An antibody Fv against a helical site on a Burkholderiales integrase

A protein surface that mixes charged and nonpolar groups poses a double problem. Burying nonpolar side chains is favorable, but the charges beside them give up water and need new partners. The site on this Burkholderiales integrase, possibly a single domain of it, was such a surface: helices and an adjoining loop bearing arginines, carboxylates, leucines and aromatic rings.

Target sequence: MNGVPEDFPRGDTAATIPGAQPKFIARKIDGRYVVGLTKEERHERWKYCEDLAQQLADRTLRKHAAGLISDFDAFYKETEQRVRGQGWDLSNEEVIWLMKRTQILAASPL

Starting antibody Fv: VH: EVQLVESGGGVVQPGRSLRLSCAASEFLLSKYNIHWVRQAPGKGLEWVALISQFREKTYYADSVKGRFTISRDNSKNTLYLQMNSLRAEDTAVYYCARLANFSPSPEDDKEVWGQGTTVTVSS VL: EIVMTQSPAFMSATPGDKVNISCKASQDIYMSGNWYQQKPGEAAIFIIQEVDELLPGISPRFSGSGYGTDFTLTINNIESEDAAYYFCLQVFNNPRTFGGGTKVEIK

Backbone model:
């Protein structure tokens, strides 16, 4: 029973533009209207983000072992900015989840 | 072995179009961000375009935006660069490249560059 | 686009010299600067990742430093095979941007 974590984005947050009313966008799939990610889409997005989080955590540990991190808060802010600039096609919600997950994984015992 | 091979270069007049191809061997283009980089004769490297591995999102240098289109055919494992409204300053060797991304180790983040195809825009 | 300004554009060096190549970003790119070497008639070679991480197989005579907007590639005890173009590349965001390049000649 390895389901997607409850905190992983569902893609159902209304799009917001300054000065405009938020709107939910539905898609028609197999005769039904779906807001956000389908169960299958969400599972695939989660696997993708979890794999990225493992890689970013490994990178963080490597940089730390090399003595390249003097301020972890600054390091994670920089990492997030790089993630947003990489063209990985992540939603804002996915980036937020990814960075939180990365920090959890990198904070492992020892 | 892992390779990228460009083709489709040639001599064309200003305002004309060309389509470049880049065939990948022994790795899937769909699993990587793939870039076009160019180098004018006697000049430095200029990044041109990118197609992302996920959702095929595209990015362009300002110098080519609106004129060039990058695309990918996964069934042929081939990348394309459609170049319209060509100008003399587009004269260059065009490289297709798999550039480094984040990795757990620098040893695992290997780049692959093609040998290049030459585009000459002159009257 | 983030502009990467490289200097000098050209230099001559004598074997054994220490050479510094500067690259300045138009905005803060933190440690997201990479370095490449391109020998005449050859493909570019990735030599330094993220300011100062030397790639496998690259001579330890090469080193990098910097953070934010100012980055330096250093070649210690320069040798004749180091004659090449050297380029910085920002990898902070897309579109990626190369510096204008530095041609290094060895006398």
């Amino acid at each position: 029973m390895n389901g997607v974590p409850e905190d992983f984005p569902r893609g159902d947050t209304a799009a917001t533009i300054p000065g405009a009313q938020p709107k939910f966008i539905a898609r028609k799939i197999d005769g039904r209207y779906v807001v956000g990610l389908t169960k299958e889409e969400r599972h695939e997005r989660w696997k993708y983000c979890e794999d990225l989080a493992q890689q970013l955590a490994d990178r963080t540990l490597r940089k730390h072992a090399a003595g390249l991190i003097s301020d972890f808060d600054a390091f994670y802010k920089e990492t997030e900015q790089r993630v947003r600039g990489q063209g990985w096609d992540l939603s804002n919600e996915e980036v937020i989840w990814l960075m939180k997950r990365t920090q959890i994984l990198a904070a492992s015992p020892l | 072995e892992v390779q990228l091979v460009e083709s489709g270069g040639g001599v064309v007049q200003p305002g004309r179009s060309l389509r470049l191809s880049c065939a990948a061997s022994e790795f899937l283009l769909s699993k990587y961000n793939i870039h076009w980089v160019r180098q004018a004769p006697g000049k430095g490297l200029e990044w041109v375009a990118l197609i992302s591995q996920f959702r095929e999102k595209t990015y362009y240098a300002d110098s080519v935006k609106g004129r060039f289109t990058i695309s990918r055919d996964n069934s042929k494992n081939t990348l394309y660069l459609q170049m319209n409204s060509l100008r003399a300053e587009d004269t260059a060797v065009y490289y297709c490249a798999r550039l480094a991304n984040f990795s757990p180790s620098p040893e695992d983040d290997k780049e692959v560059w093609g040998q290049g195809t030459t585009v000459t825009v002159s009257s | 686009e983030i502009v990467m300004t490289q200097s000098p554009a050209f230099m001559s060096a004598t074997p054994g010299d220490k050479v510094n190549i500067s690259c300045k970003a138009s905005q803060d790119i933190y440690m997201s600067g990479n370095w490449y070497q391109q020998k005449p008639g050859e493909a570019a070679i990735f030599i330094i990742q993220e300011v100062d991480e030397l790639l496998p197989g690259i001579s330890p005579r090469f080193s990098g430093s910097g953070y934010g907007t100012d980055f330096t590639l250093t070649i210690n005890n320069i040798e004749s095979e180091d004659a090449a173009y050297y380029f910085c590349l920002q990898v902070f965001n897309n579109p990626r941007t190369f510096g204008g390049g530095t041609k290094v000649e060895i006398k």

Residues are numbered sequentially along each chain, without an antibody numbering scheme. Antibody residues are marked heavy-chain or light-chain, and the partners they contact belong to the target. All structures and outcomes here were computed, and none was tested by experiment.

The first design combined light-chain S32G in CDR-L1 and R96I in CDR-L3. What they did to predicted binding, relative to the start, was reduce it. S32 had hydrogen-bonded to the target's R82, while R96 only grazed Q86. The variant could not be placed reliably on the target, so its contacts offered no explanation, and both mutations were dropped.

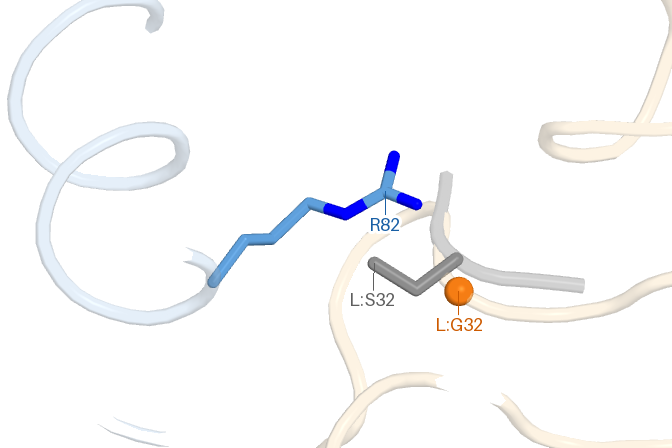
Light-chain S32G beside R82, with the old side chain gray, the new one orange and target residues blue. The close-ups each come from a single predicted structure, whose polar contacts are dashed; the text goes by what most predictions agree on, which may be fewer bonds.

For heavy-chain S103Q in CDR-H3 with light-chain N93R in CDR-L3, the model expected binding to rise sharply. Q103 lost the backbone hydrogen bond that serine had made to R62, but the longer R93 kept its contact with G85 and reached the backbone of Q81. Heavy-chain R55 also formed a salt bridge with D89, while some hydrogen bonds elsewhere disappeared. The gain could not be assigned to either mutation, and both were carried forward as the best design so far.

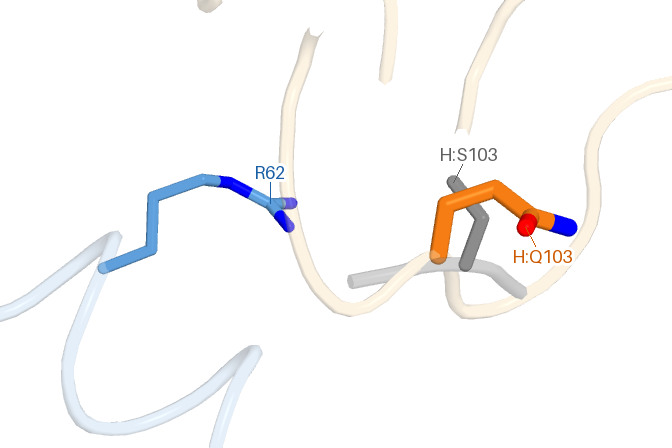
Heavy-chain S103Q near the target's R62.

In this model, heavy-chain P104I with light-chain Y30D appeared to leave the antibody far worse at binding. P104, in CDR-H3, had rested against D58, and Y30, in CDR-L1, against E78 and Q81. No reliable complex emerged. An aspartate beside E78 could have been repelled, and replacing proline could have altered the loop, but both remained conjectures.

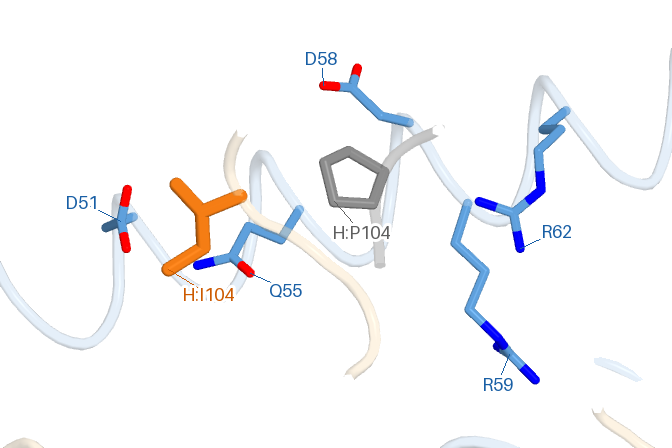
Heavy-chain P104I laid onto the earlier design's pose, near D51, Q55, D58, R59 and R62.

Heavy-chain F102W with light-chain N94L gave a likely tighter binder, by prediction, than the best design so far. F102 already sat among L56, R59, R82, V83 and W88, and the larger indole extended to L52. Tryptophan plausibly suited a pocket lined with nonpolar groups and arginine side chains. In CDR-L3, L94 preserved the backbone pairing with G85 and traded a hydrogen bond to Q86 for packing against it. The pair was kept.

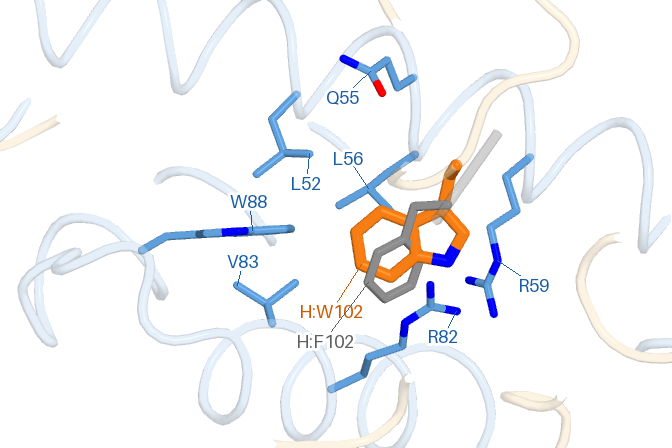
Heavy-chain F102W among L52, Q55, L56, R59, R82, V83 and W88.

With heavy-chain S105Y and E111D in place, the modelled target was engaged about as well as by the best design so far. Neither CDR-H3 position made a lasting contact before or after, which probably explained the indifference. Neither change was retained.

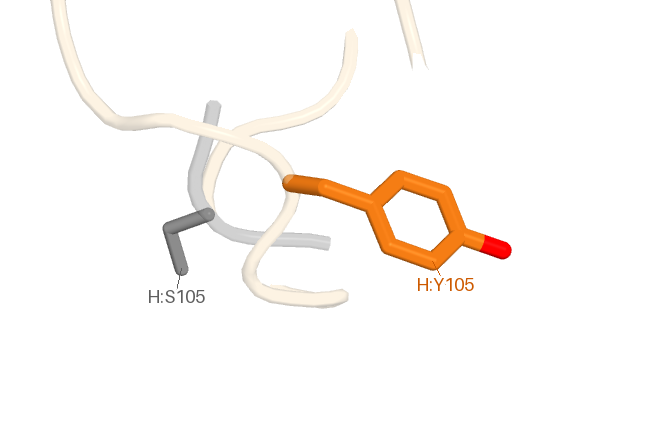
Heavy-chain S105Y, with no target residue close enough to draw.

The effect of heavy-chain P104L with light-chain Y30R was to reduce predicted binding. L104 reached R62, where proline by now had no persistent partner. R30 lay against E78 as tyrosine had, but formed no salt bridge, and light-chain F92 lost contact with R82. A nearby opposite charge was thus no guarantee of an ion pair. Because the same two positions had changed together again, their effects remained entangled.

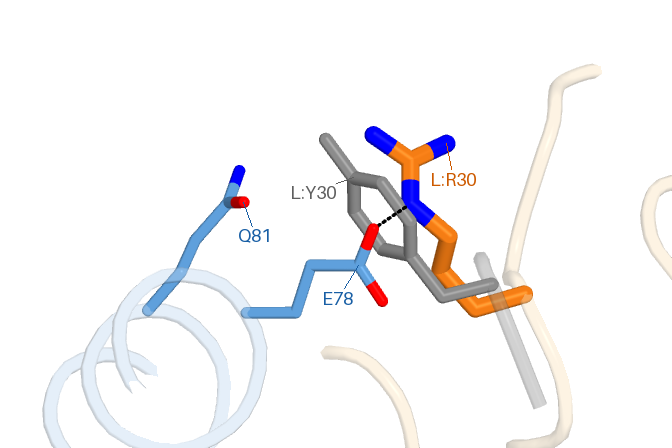
Light-chain Y30R beside the target's E78 and Q81.

For heavy-chain Q103H with light-chain Y30F, the model expected binding to hold. H103 settled more firmly against Q55, and the backbone of heavy-chain W102 gained a hydrogen bond to R62. F30 preserved the contact with E78, suggesting that the tyrosine hydroxyl was dispensable. The best design so far stood.

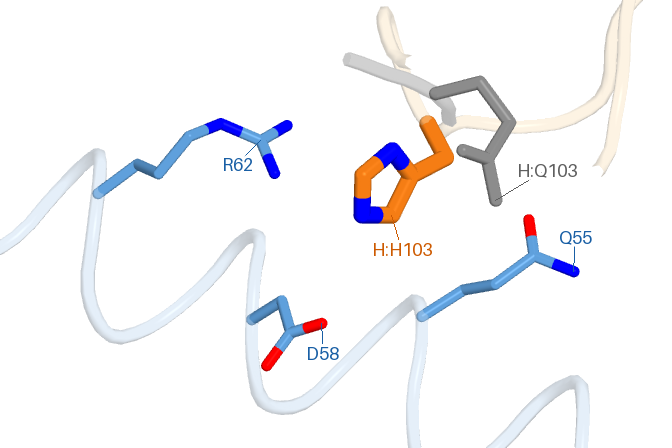
Heavy-chain Q103H near Q55, D58 and R62.

Heavy-chain L50I and Y59F, both in CDR-H2, appeared to leave the antibody no better or worse at binding in the model. Both original residues lay against G87 in the target's loop. F59 still did, whereas I50 only brushed that loop. This edge seemed to tolerate conservative changes, and neither was adopted.

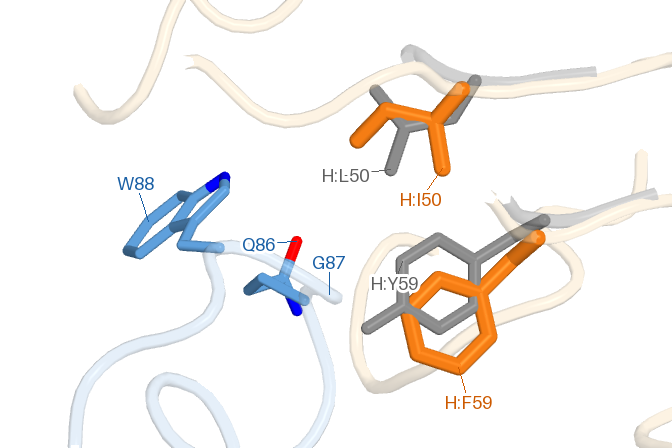
Heavy-chain L50I and Y59F beside Q86, G87 and W88.

Heavy-chain D109F with light-chain R96K was predicted to be on par with the best design so far. Position 109 of CDR-H3 only skimmed Q55, whether acidic or aromatic. Lysine reproduced the hydrogen bond that R96 now made to Q86, so the pair changed little and was set aside.

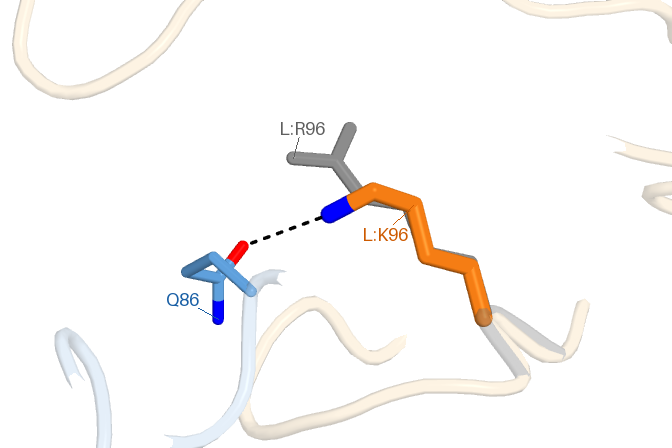
Light-chain R96K beside the target's Q86.

With heavy-chain R55P and light-chain F92A in place, the target was predicted to be engaged far worse. In CDR-H2, proline still touched D89 but could not replace arginine's salt bridge. In CDR-L3, alanine kept the backbone hydrogen bond to Q86 but lost the ring's packing against Q81 and R82. Heavy-chain N33 and L50 also lost their contacts. Either the missing charge or the missing ring could have caused the fall, as could proline's constraint on the backbone.

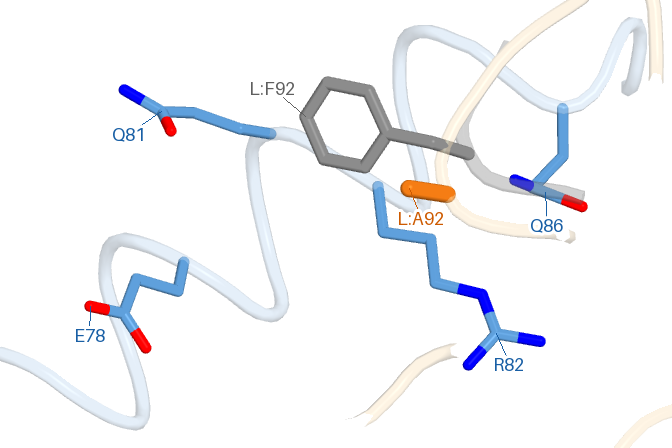
Light-chain F92A near E78, Q81, R82 and Q86.

What heavy-chain K31E and K57R did to predicted binding was essentially nothing. In CDR-H1, reversing the charge removed the salt bridge from K31 to E44, while in CDR-H2, R57 added one to D89, which lysine had merely touched. The changes may have cancelled, or both ion pairs may have been worth little. Neither was kept.

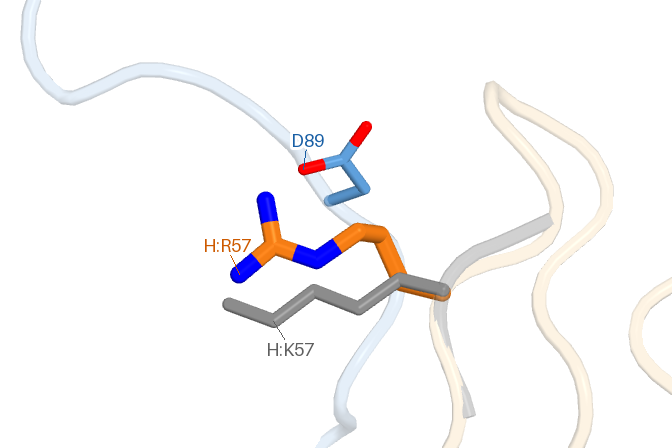
Heavy-chain K57R beside the target's D89.

For heavy-chain P104S with light-chain V91D, the model expected binding to rise. Serine hydrogen-bonded to Q55, where proline had lacked a partner. In CDR-L3, D91 kept valine's backbone hydrogen bonds to R82 and Q86 and added a salt bridge to R82, plausibly compensating that arginine's charge within the interface. Heavy-chain W102 also gained contact with T79 and a hydrogen bond to Q86, although heavy-chain N33 and N101 drew away from W88. This became the best design so far.

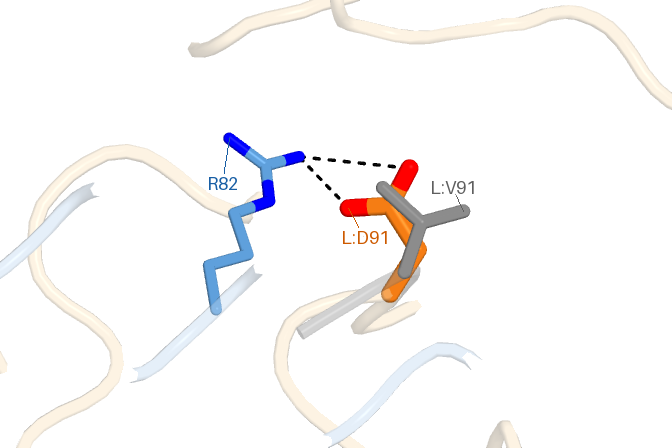
Light-chain V91D beside the target's R82.

In this model, heavy-chain Q103L and S105Y appeared to make the antibody neither stronger nor weaker. Leucine lay against Q55, L56 and W88, just as glutamine now did, and its backbone bonded to R62. Y105 leaned on R62 as well, while heavy-chain S104 lost its hydrogen bond to Q55. Position 103 seemed to accept either polar or nonpolar bulk, and the pair was not retained.

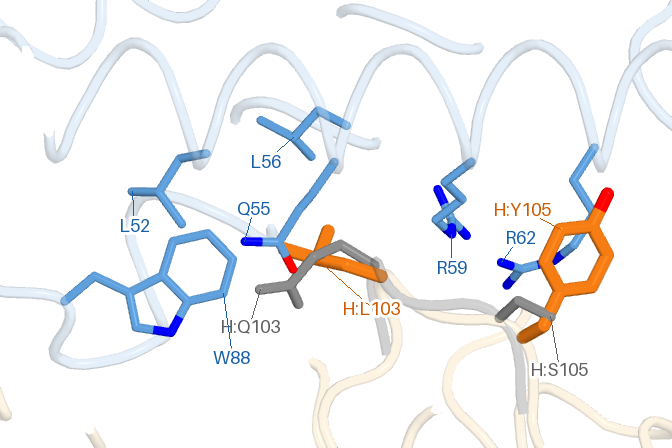
Heavy-chain Q103L and S105Y near L52, Q55, L56, R59, R62 and W88.

Heavy-chain S52Y with light-chain R96F likely matched the best design so far in computed binding. The CDR-H2 serine had hardly reached the target, whereas tyrosine spread across Q86, G87 and W88 and bonded to the backbone of Q86. F96 also moved against Q86. Neighboring heavy-chain L50, Q53 and R55 lost contacts, perhaps offsetting these additions, and neither mutation was adopted.

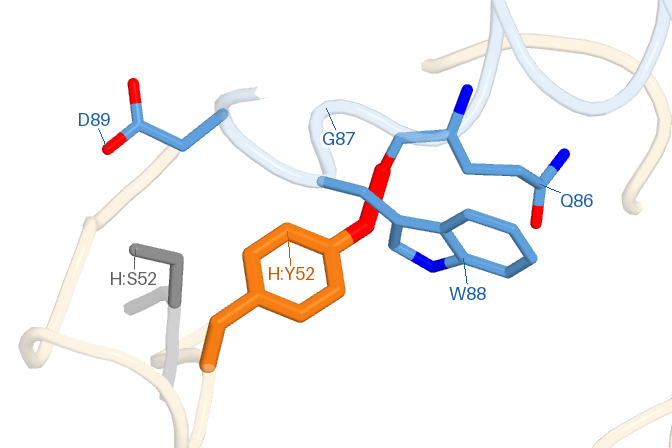
Heavy-chain S52Y beside Q86, G87, W88 and D89.

With heavy-chain S105Y and light-chain M31E in place, predicted engagement was about as good as before. Y105 lay along D58 and R62. In CDR-L1, glutamate exchanged methionine's packing against K63 and F75 for salt bridges to R59 and R82, but it also came close to E78. Repulsion and lost packing may have consumed the benefit, and the best design so far was unchanged.

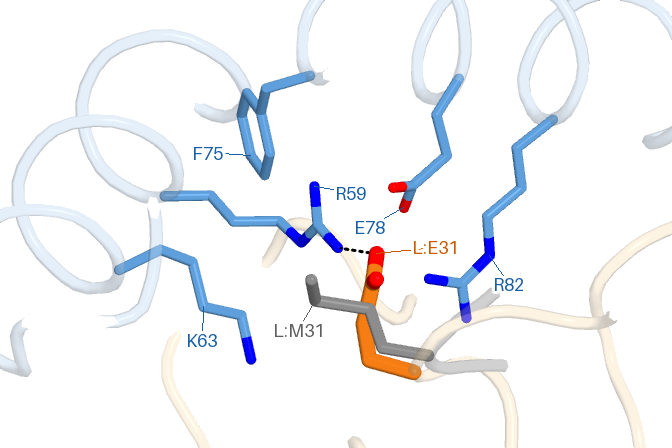
Light-chain M31E among R59, K63, F75, E78 and R82.

Heavy-chain S52R with light-chain S32A did essentially nothing to predicted binding. R52 hydrogen-bonded to Y48 and the backbone of G87 and lay against W88, while heavy-chain L50 and Q53 again lost contacts. A32 still touched R82 without serine's hydrogen bond. That tolerance suggested the missing hydroxyl alone had not caused the earlier setback with S32G. Neither change was kept.

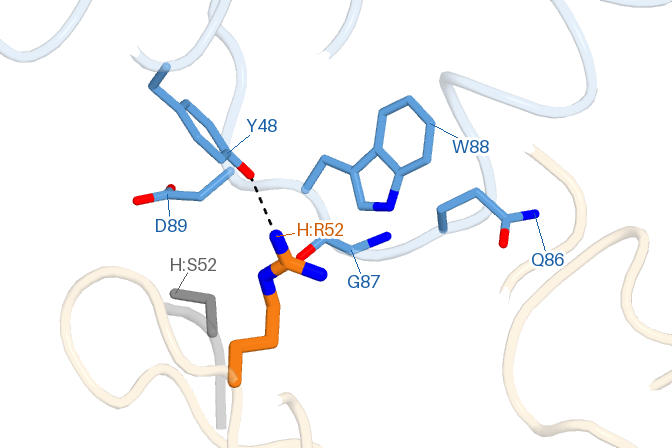
Heavy-chain S52R near Y48, Q86, G87, W88 and D89.

For light-chain Y30T and D91E, the model expected binding to fall. Threonine still touched E78, but without an aromatic ring. E91 carried the same charge as aspartate, yet lost both the salt bridge and the backbone hydrogen bond to R82, retaining only the bond to Q86. An extra methylene may have misplaced the carboxylate, though the change at position 30 could also have contributed.

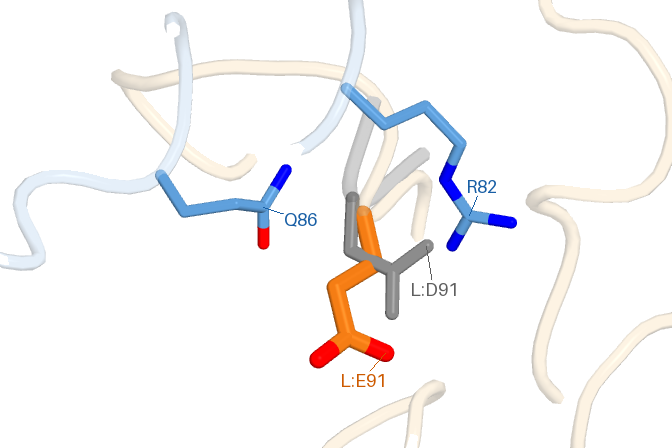
Light-chain D91E beside the target's R82 and Q86.

In the model, heavy-chain N33D and F54V appeared to leave binding no better or worse. Position 33 in CDR-H1 stayed at the fringe of W88. In CDR-H2, valine kept phenylalanine's contact with Y48 but no longer reached E44, suggesting that a large ring was unnecessary there. The pair was not adopted.

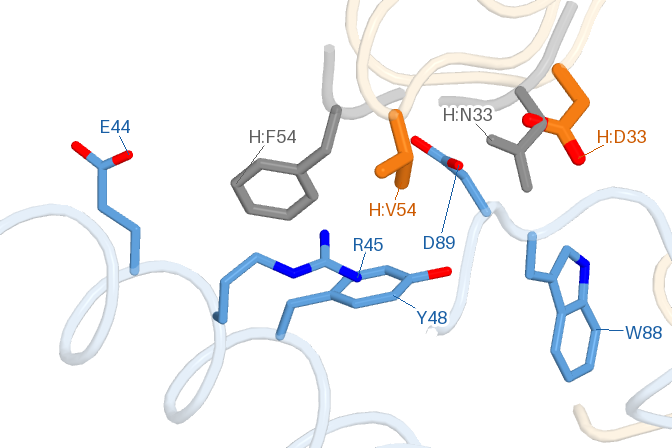
Heavy-chain F54V and N33D near E44, R45, Y48, W88 and D89.

The best design overall carried heavy-chain F102W, S103Q and P104S with light-chain V91D, N93R and N94L. It was predicted to bind far better than the start, with a confidently modelled interface.

Final antibody Fv: VH: EVQLVESGGGVVQPGRSLRLSCAASEFLLSKYNIHWVRQAPGKGLEWVALISQFREKTYYADSVKGRFTISRDNSKNTLYLQMNSLRAEDTAVYYCARLANWQSSPEDDKEVWGQGTTVTVSS VL: EIVMTQSPAFMSATPGDKVNISCKASQDIYMSGNWYQQKPGEAAIFIIQEVDELLPGISPRFSGSGYGTDFTLTINNIESEDAAYYFCLQDFRLPRTFGGGTKVEIK

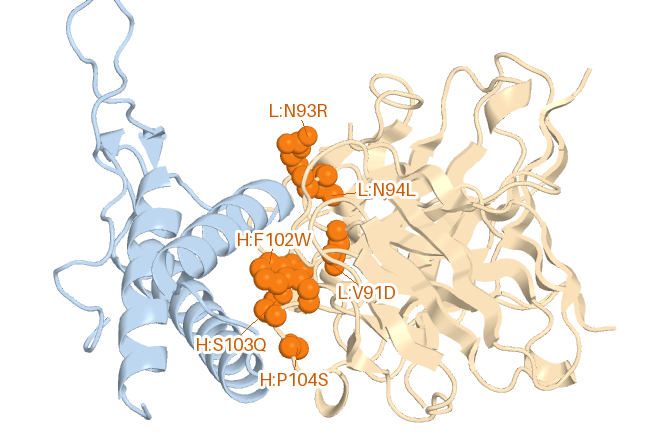
The final complex, with the target pale blue, the antibody pale orange and side chains that differ from the start as orange spheres.

The predictions favored a large aromatic residue, tryptophan, at heavy-chain 102, set among the target's L56, R59, R82, V83 and W88. Beside it they favored glutamine or similar bulk at heavy-chain 103 and a small polar residue at 104. Carboxylates met the target's basic face: aspartate at light-chain 91 for R82, with light-chain E50 and E53, never varied, serving R59, R62, K63 and R82. Light-chain F92, R93 and L94 covered the stretch from Q81 to Q86, an aromatic ring at light-chain 30 lay against E78, and heavy-chain R55 paired with D89.

Since mutations always came in pairs, these preferences remained inferences. The changes to avoid were those found in designs predicted to be weaker: loss of the ring at light-chain 30 or 92, a longer acid at light-chain 91, proline in place of heavy-chain R55, bulky aliphatic residues at heavy-chain 104, and light-chain S32G together with R96I. Extra contacts from heavy-chain 52, 57 or 105 brought no net predicted gain in the combinations tried.